# A two-helix minibinder against an AHSA1-like domain

The target was the Activator of Hsp90 ATPase AHSA1-like N-terminal domain-containing protein from Sphaeropleales: MAKWDERDPRWVVQNRDDGKNVGGWHWEERNVMAWSKEQLEELLTGIPAAEVGGLRISKLKTCTGEASITTRKGGKRLAIWDLNITLEWAATAESSGKEIKGTIEVREISSAHDDPDDIIFEFAAEGAGADQDAFKAVAASLKPQILEALTAFGQRLHGLE

The starting binder had 63 residues: SEERERELRRIIRLFKQAIKQLIELIEEAKKAGDEEEIEDLIEDLIIVIPVFKRRLEEFLKSQ

Modelled complex:
Amino acid sequence: MAKWDERDPRWVVQNRDDGKNVGGWHWEERNVMAWSKEQLEELLTGIPAAEVGGLRISKLKTCTGEASITTRKGGKRLAIWDLNITLEWAATAESSGKEIKGTIEVREISSAHDDPDDIIFEFAAEGAGADQDAFKAVAASLKPQILEALTAFGQRLHGLE
Amino acid sequence: SEERERELRRIIRLFKQAIKQLIELIEEAKKAGDEEEIEDLIEDLIIVIPVFKRRLEEFLKSQ
């Protein structure tokens, strides 16, 4: 699918009838990557882990891939997305008061999967040590909440005007 | 290569999403008994094929 804005002509099927649009069908594609990044940031930022160090998703670091809406004859719409994101998590180590950070990489975000567990998660901490290992494990506990947010994202995209 | 295989799988996932959604719409139209909508959706399936063929041709040229 195209990554361009809503004026991308690559999917537009031009009417080939000499009778001016008689029986023709238009396939319009709208690139919604900018909107998708905003929605994912809204849905994902601030998700907290229970109980430890105030760990939460602090920001959306990267979002790459494709997201588009294709409009068809009669106003029917297809919502197509295949995304990779990197999230930052942050926590405060109680013993030192220092900020501990890391990442959550989420790849192959798509409705193509029959099982949402096919979405690929990788968890990492910046630096090394027992605190980093412990907070990375806490960040991994966010997977169900992240999947819930991704489901909400897909629902929003399907409803986008 | 691994990067190339990953790109091919991505193209296939994009195509799979489009097909899945069109099939779901066809099933809804069948339940509603809307024969004209079914024909329109089949035409949409036919239109999707050359678009994905073009994506695959570009993939083969890119090596």

The site lay mainly on target strands carrying Trp27, Glu66, Arg72 and Lys76 through Asp82, with loop residues from Glu108 to Asp114 alongside. Nothing was measured: all structures and effects on binding were computed.

Each mutant was made from the baseline, the best design up to that point. Changed residues are the binder's, and their contact partners are the target's.

## Around target Leu78 and the second helix

Gln21→Asn/Leu22→Ile/Asp44→Ser/Arg55→Glu touched both helices. Gln21 and Leu22 had rested on Leu78, with Gln21 also hydrogen-bonding to the Ala79 backbone, while Asp44 and Arg55 formed salt bridges with Arg72 and Glu66. The mutant was predicted to bind far more loosely than the baseline. The pose shifted, the hydrogen bond and both bridges vanished, and Ile22 lost hold of Leu78. Any of these losses could have contributed.

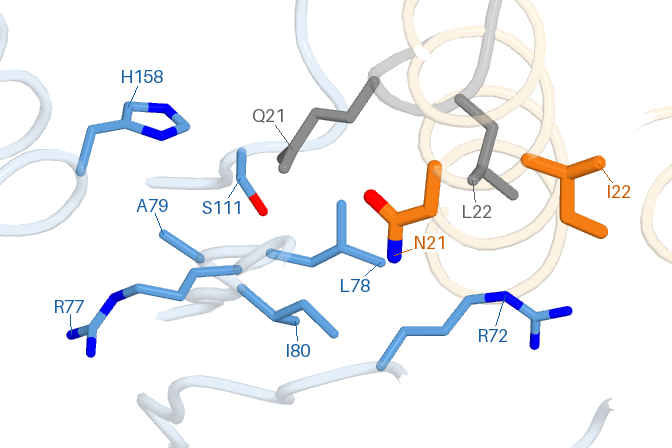
Gln21→Asn/Leu22→Ile near target Leu78, Ala79 and His158, with old side chains gray, new ones orange and target residues blue. Dashes in these pictures mark polar contacts in a single prediction; the text goes by what most predictions agree on, which may be fewer bonds.

Phe52→Val/Arg54→Asp replaced a residue with no steady target contact and one that grazed target Arg10. Against the baseline, it lost on predicted affinity. Neither new residue held a contact, and binder Lys20 lost its bridge to Asp114. Local contacts did not explain the result.

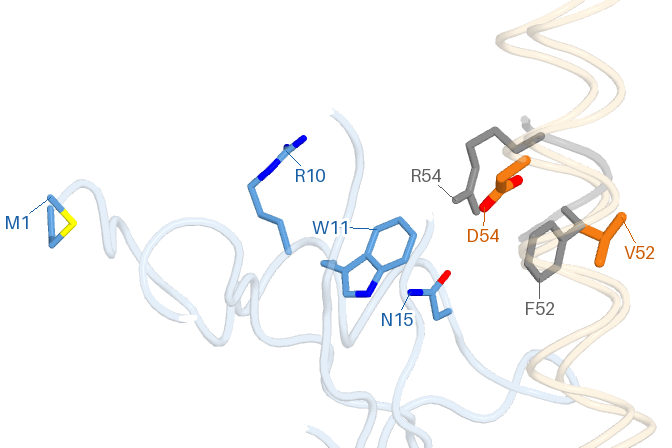
Phe52→Val/Arg54→Asp near target Arg10 and Trp11.

Leu22→Glu/Phe52→Met changed the leucine lying against Leu78, along with the same non-contacting phenylalanine. It was expected to weaken the complex greatly, and no reliable pose emerged. A carboxylate was probably a poor neighbor for that nonpolar side chain.

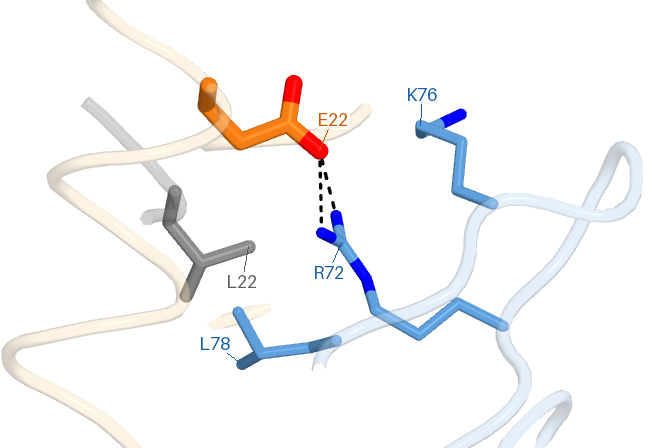
Leu22→Glu near target Arg72, Lys76 and Leu78.

In Leu14→Ile/Leu22→Asn/Glu37→Asp/Arg55→Phe, the old leucines had brushed Ile80 and rested on Leu78, respectively, and Glu37 and Arg55 had paired with Lys76 and Glu66. Modelled binding was far looser, with no dependable placement. Making position 22 polar while removing a charge partner for Glu66 may have cost too much.

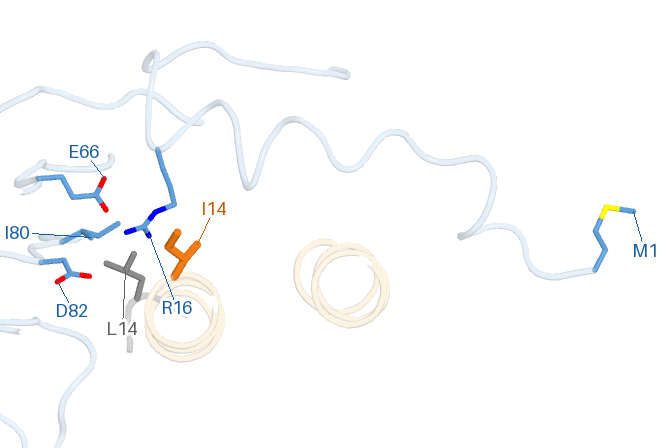
Leu14→Ile near target Glu66, Ile80 and Asp82.

Leu14→Thr/Ile47→Asn/Val51→Gly/Phe52→Tyr altered the light Ile80 contact, Ile47's packing on Trp25 and Trp27, Val51's on Trp11, and the non-contacting Phe52. Predicted affinity fell far below the baseline's. Thr14 met Ile80, but Asn47 lay against His26 and Gly51 only skimmed the surface. Uncovering the tryptophans probably hurt, and glycine may have loosened the helix.

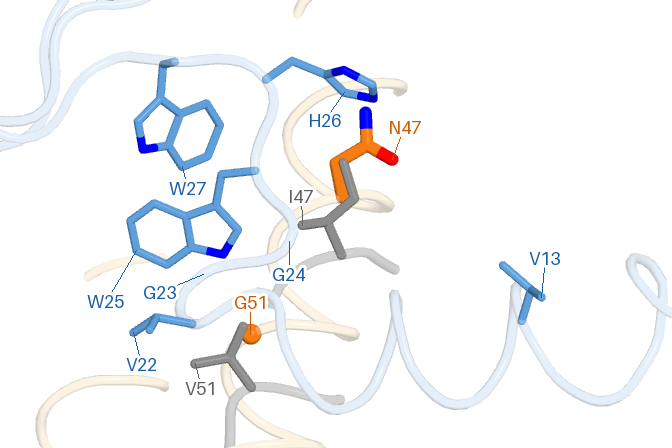
Ile47→Asn/Val51→Gly near target Trp25, His26 and Trp27.

## Target Asp82 and the neighboring strands

Arg13→Ser/Leu25→Met/Glu37→Met/Arg54→Gly removed Arg13's salt bridges to Asp82 and Glu108 and Glu37's to Lys76. Leu25 and Arg54 had only grazed the target. The mutant was expected to strengthen the complex and became the baseline, carrying all four changes forward.

In a shifted pose, Ser13 hydrogen-bonded to Asp82 and Ser110, both methionines lay against Lys76, and Met25 also reached Leu78. Binder Arg9 took over Glu108, and Leu14 settled onto Glu66 and Ile80, although Lys20 lost Asp114. The small serine may have let the first helix sit closer, but no change was tested alone.

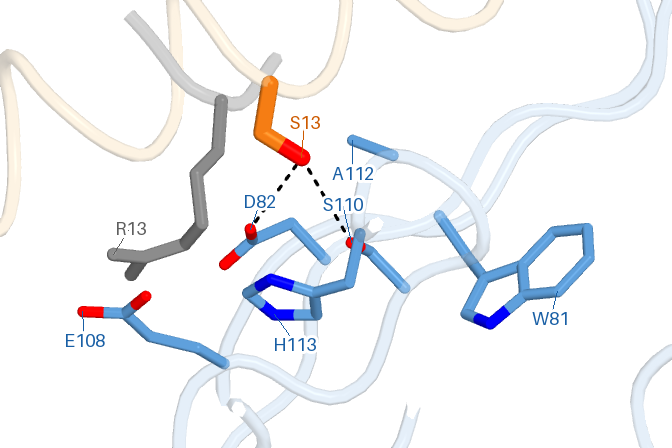
Arg13→Ser near target Asp82, Glu108 and Ser110.

Arg9→Leu/Arg10→Pro/Ile47→Val/Arg55→His replaced the arginines paired with Glu108, Asp82 and Glu66, plus an isoleucine now touching His26. The prediction was much looser binding, without a trustworthy pose. Stripping positive charge from opposite this acidic patch was a likely cause, as was putting proline in a helix.

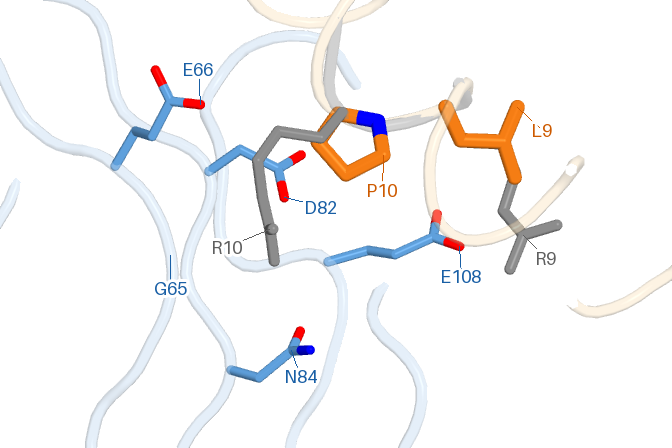
Arg9→Leu/Arg10→Pro laid onto the baseline pose, near target Glu66, Asp82 and Glu108.

Arg10→Tyr/Leu14→Met/Ala18→Phe/Asp44→Glu changed two residues packed against Glu66 and Asp82, an alanine skimming Ile80, and an aspartate bridging Arg72 and Lys76. It lost heavily on computed affinity. Glu44 kept those bridges, Tyr10 hydrogen-bonded to Ser68, and Met14 and Phe18 reached Trp27. However, the pose moved, and binder Ser13 lost its hydrogen bonds, as did Gln17 to the Trp81 backbone. The added bulk may have displaced the helix.

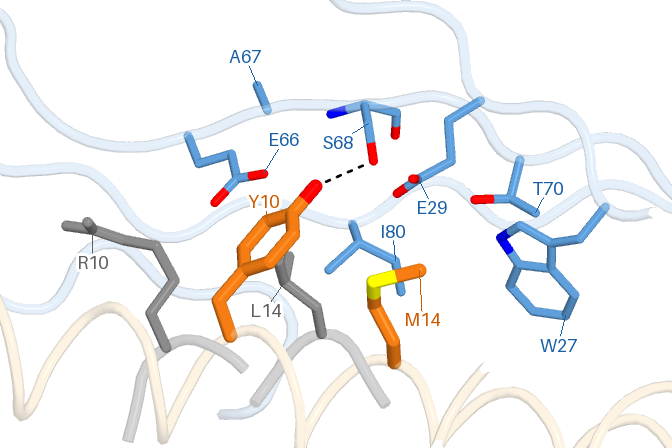
Arg10→Tyr/Leu14→Met near target Trp27, Glu66, Ser68 and Ile80.

Ser13→His/Gln17→Met/Asp44→Gln/Pro50→Tyr involved Ser13's hydrogen bonds, Gln17's to Ser111 and the Trp81 backbone, Asp44's salt bridges and a proline grazing Val22. The complex was expected to be far weaker and could not be placed reliably. Methionine could not have reproduced the amide's hydrogen bonds, one of several plausible costs.

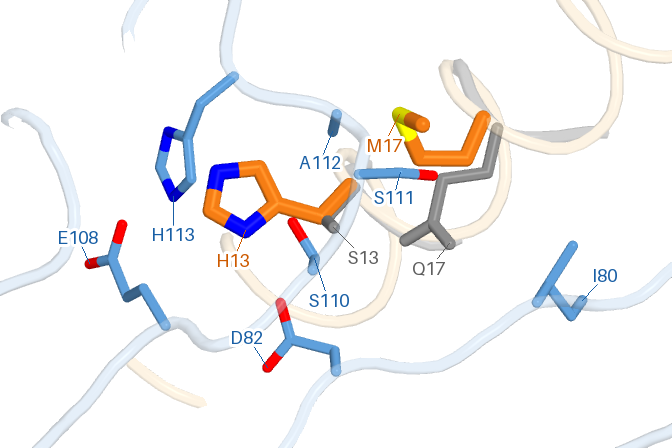
Ser13→His/Gln17→Met laid onto the baseline pose, near target Asp82, Ser110 and Ser111.

Arg10→Glu/Ser13→Thr/Leu14→Asn/Val51→Ile changed three residues gathered around Asp82 and a valine resting on Trp27. The model indicated much looser binding and gave no firm pose. Glu10 would probably have been repelled by Glu66 and Asp82, and Asn14 would have covered Ile80 poorly.

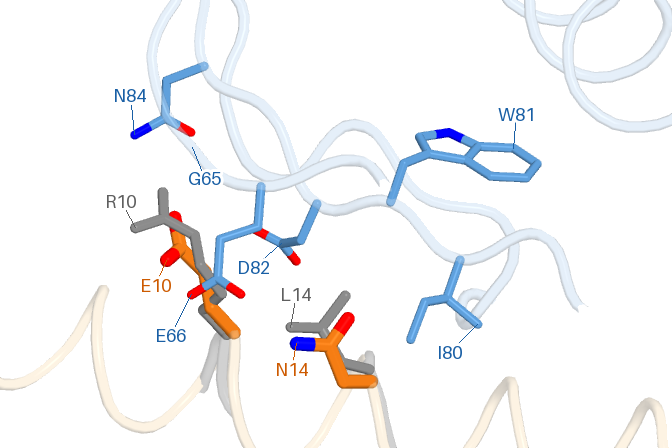
Arg10→Glu/Leu14→Asn laid onto the baseline pose, near target Glu66, Ile80 and Asp82.

Ala18→Tyr/Leu22→Phe/Ile47→Lys/Val51→Thr replaced nonpolar residues facing Ile80, Leu78, His26 and Trp27, respectively. It trailed the baseline widely in predicted affinity. Both new rings lay on Leu78, but the pose shifted, Lys47 and Thr51 made little or no contact, and binder Val48 left Trp27. The rings apparently did not compensate for the second helix's lost packing.

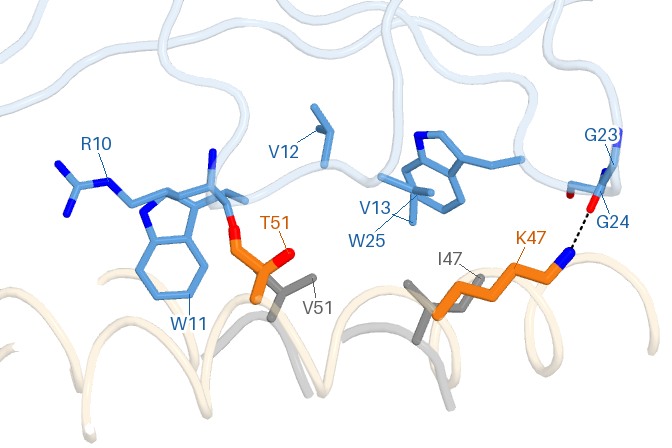
Ile47→Lys/Val51→Thr near target Gly23, Gly24 and Trp25, with the old binder laid onto the new pose.

## From the target's Ser111 loop across to Trp27

Gln17→Glu/Glu43→Arg changed the glutamine bonded to Ser111 and the Trp81 backbone, plus a residue with no steady contact. It was expected to weaken the complex sharply, and no credible pose was found. Glutamate matches glutamine in shape but cannot normally donate a side-chain hydrogen bond, and its charge may have been hard to bury beside Ile80.

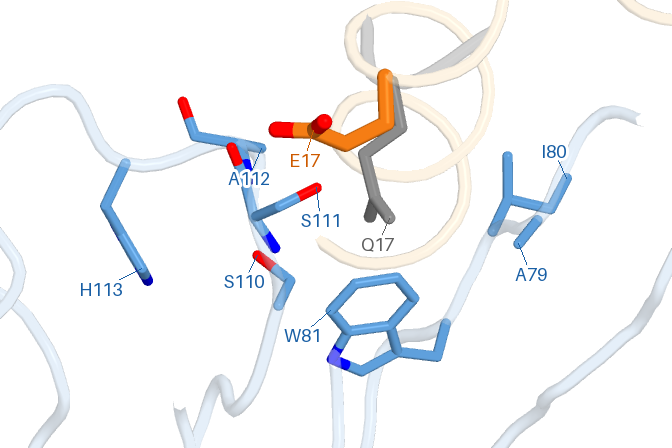
Gln17→Glu laid onto the baseline pose, near target Ile80, Trp81 and Ser111.

Arg9→Lys/Leu22→Glu altered the partners of Glu108 and Leu78. Computed binding was far looser, again with the pose unresolved. Lysine preserved the charge, so suspicion fell on Glu22, now seen to fare badly alongside two different changes.

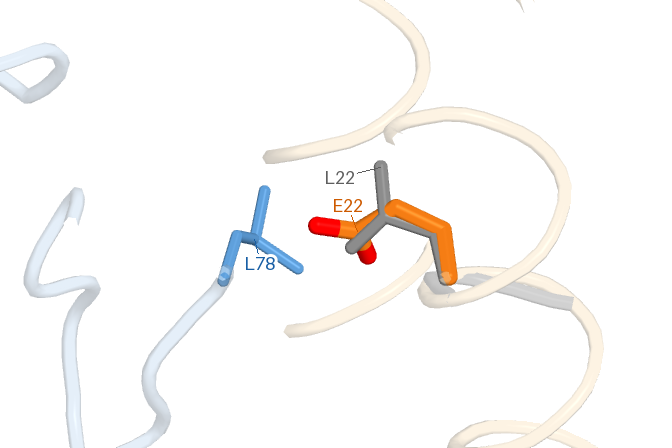
Leu22→Glu laid onto the baseline pose, beside target Leu78.

Lys20→Arg/Pro50→Asp replaced residues that only brushed Ser111 and Val22. It won on predicted affinity, and both changes entered the baseline. Arg20 formed a salt bridge with Asp114 and a hydrogen bond to the Ala112 backbone, while binder Gln21 left His158. Asp50 held no contact. The guanidinium group probably suited the loop, though removing proline may also have steadied the second helix.

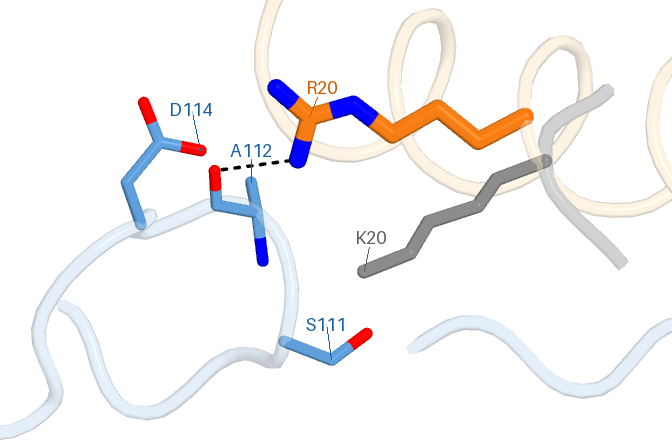
Lys20→Arg near target Ser111, Ala112 and Asp114.

Asp44→Tyr/Ile47→Trp changed two residues lying on Trp27, the first also bridging Arg72. The complex was expected to stay about as strong, so the baseline was kept. Tyr44 spread over Trp27, Arg72, Lys76 and Leu78 and hydrogen-bonded to the backbone of Thr70 and Lys76, while Trp47 reached Trp25. Binder Asp40 and Glu43 paired with Arg72, but Met25 left Leu78 and Val48 left Trp27. Gains and losses seemed to cancel.

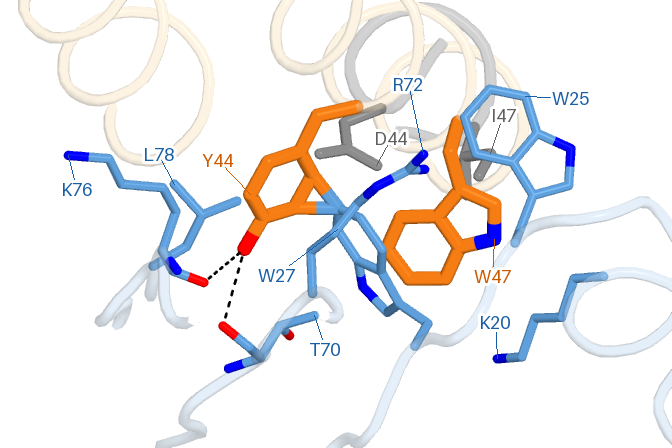
Asp44→Tyr/Ile47→Trp near target Trp25, Trp27, Arg72 and Lys76.

Arg4→His/Ser13→Arg changed a residue with no steady contact and the serine bonded to Asp82 and Ser110. The mutant was predicted to bind more loosely than the baseline. His4 stayed clear of the target. Arg13 regained its bridges to Asp82 and Glu108, but binder Arg9 lost Glu108, and binder Arg10 traded packing on Gly65 and Glu66 for a bridge to Glu66. Arg13 probably competed with its neighbors, though it was not tested alone.

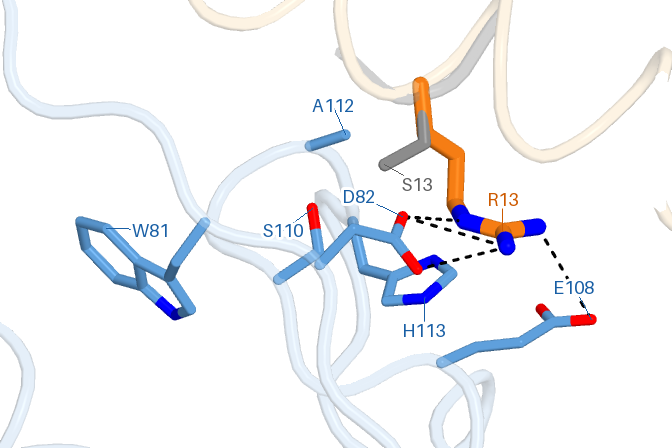
Ser13→Arg near target Asp82, Glu108 and Ser110.

## What the target wants from a binder

The best design combined Arg13→Ser/Lys20→Arg/Leu25→Met/Glu37→Met/Pro50→Asp/Arg54→Gly. It was predicted to bind far better than the start, with a confidently modelled interface: SEERERELRRIISLFKQAIRQLIEMIEEAKKAGDEEMIEDLIEDLIIVIDVFKGRLEEFLKSQ

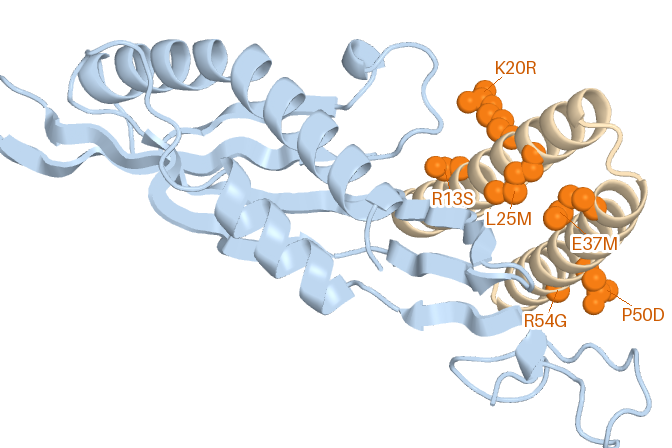
The final complex, with the target pale blue, the binder pale orange and side chains that differ from the start as orange spheres.

Since changes always came in groups, preferences at single positions remained inferences. The predictions favored arginines at binder positions 9, 10, 20 and 55, facing target Glu108, Asp82, Asp114 and Glu66. They favored a small serine at 13 and glutamines at 17 and 21, hydrogen-bonded to the target backbone at Trp81 and Ala79.

Nonpolar packing was favored too: binder Leu14 on Ile80, Leu22 and Met25 on Leu78, Met37 along Lys76, and Ile47 and Val48 on Trp27. Binder Asp44 paired with Arg72, although aromatics at 44 and 47 together were tolerated without gain.

The predictions argued against acids at binder positions 10, 17 and 22, proline at 10, large rings at 18 and polar residues at 14 or 47. Extra salt bridges or broader packing brought no predicted benefit when they displaced existing contacts.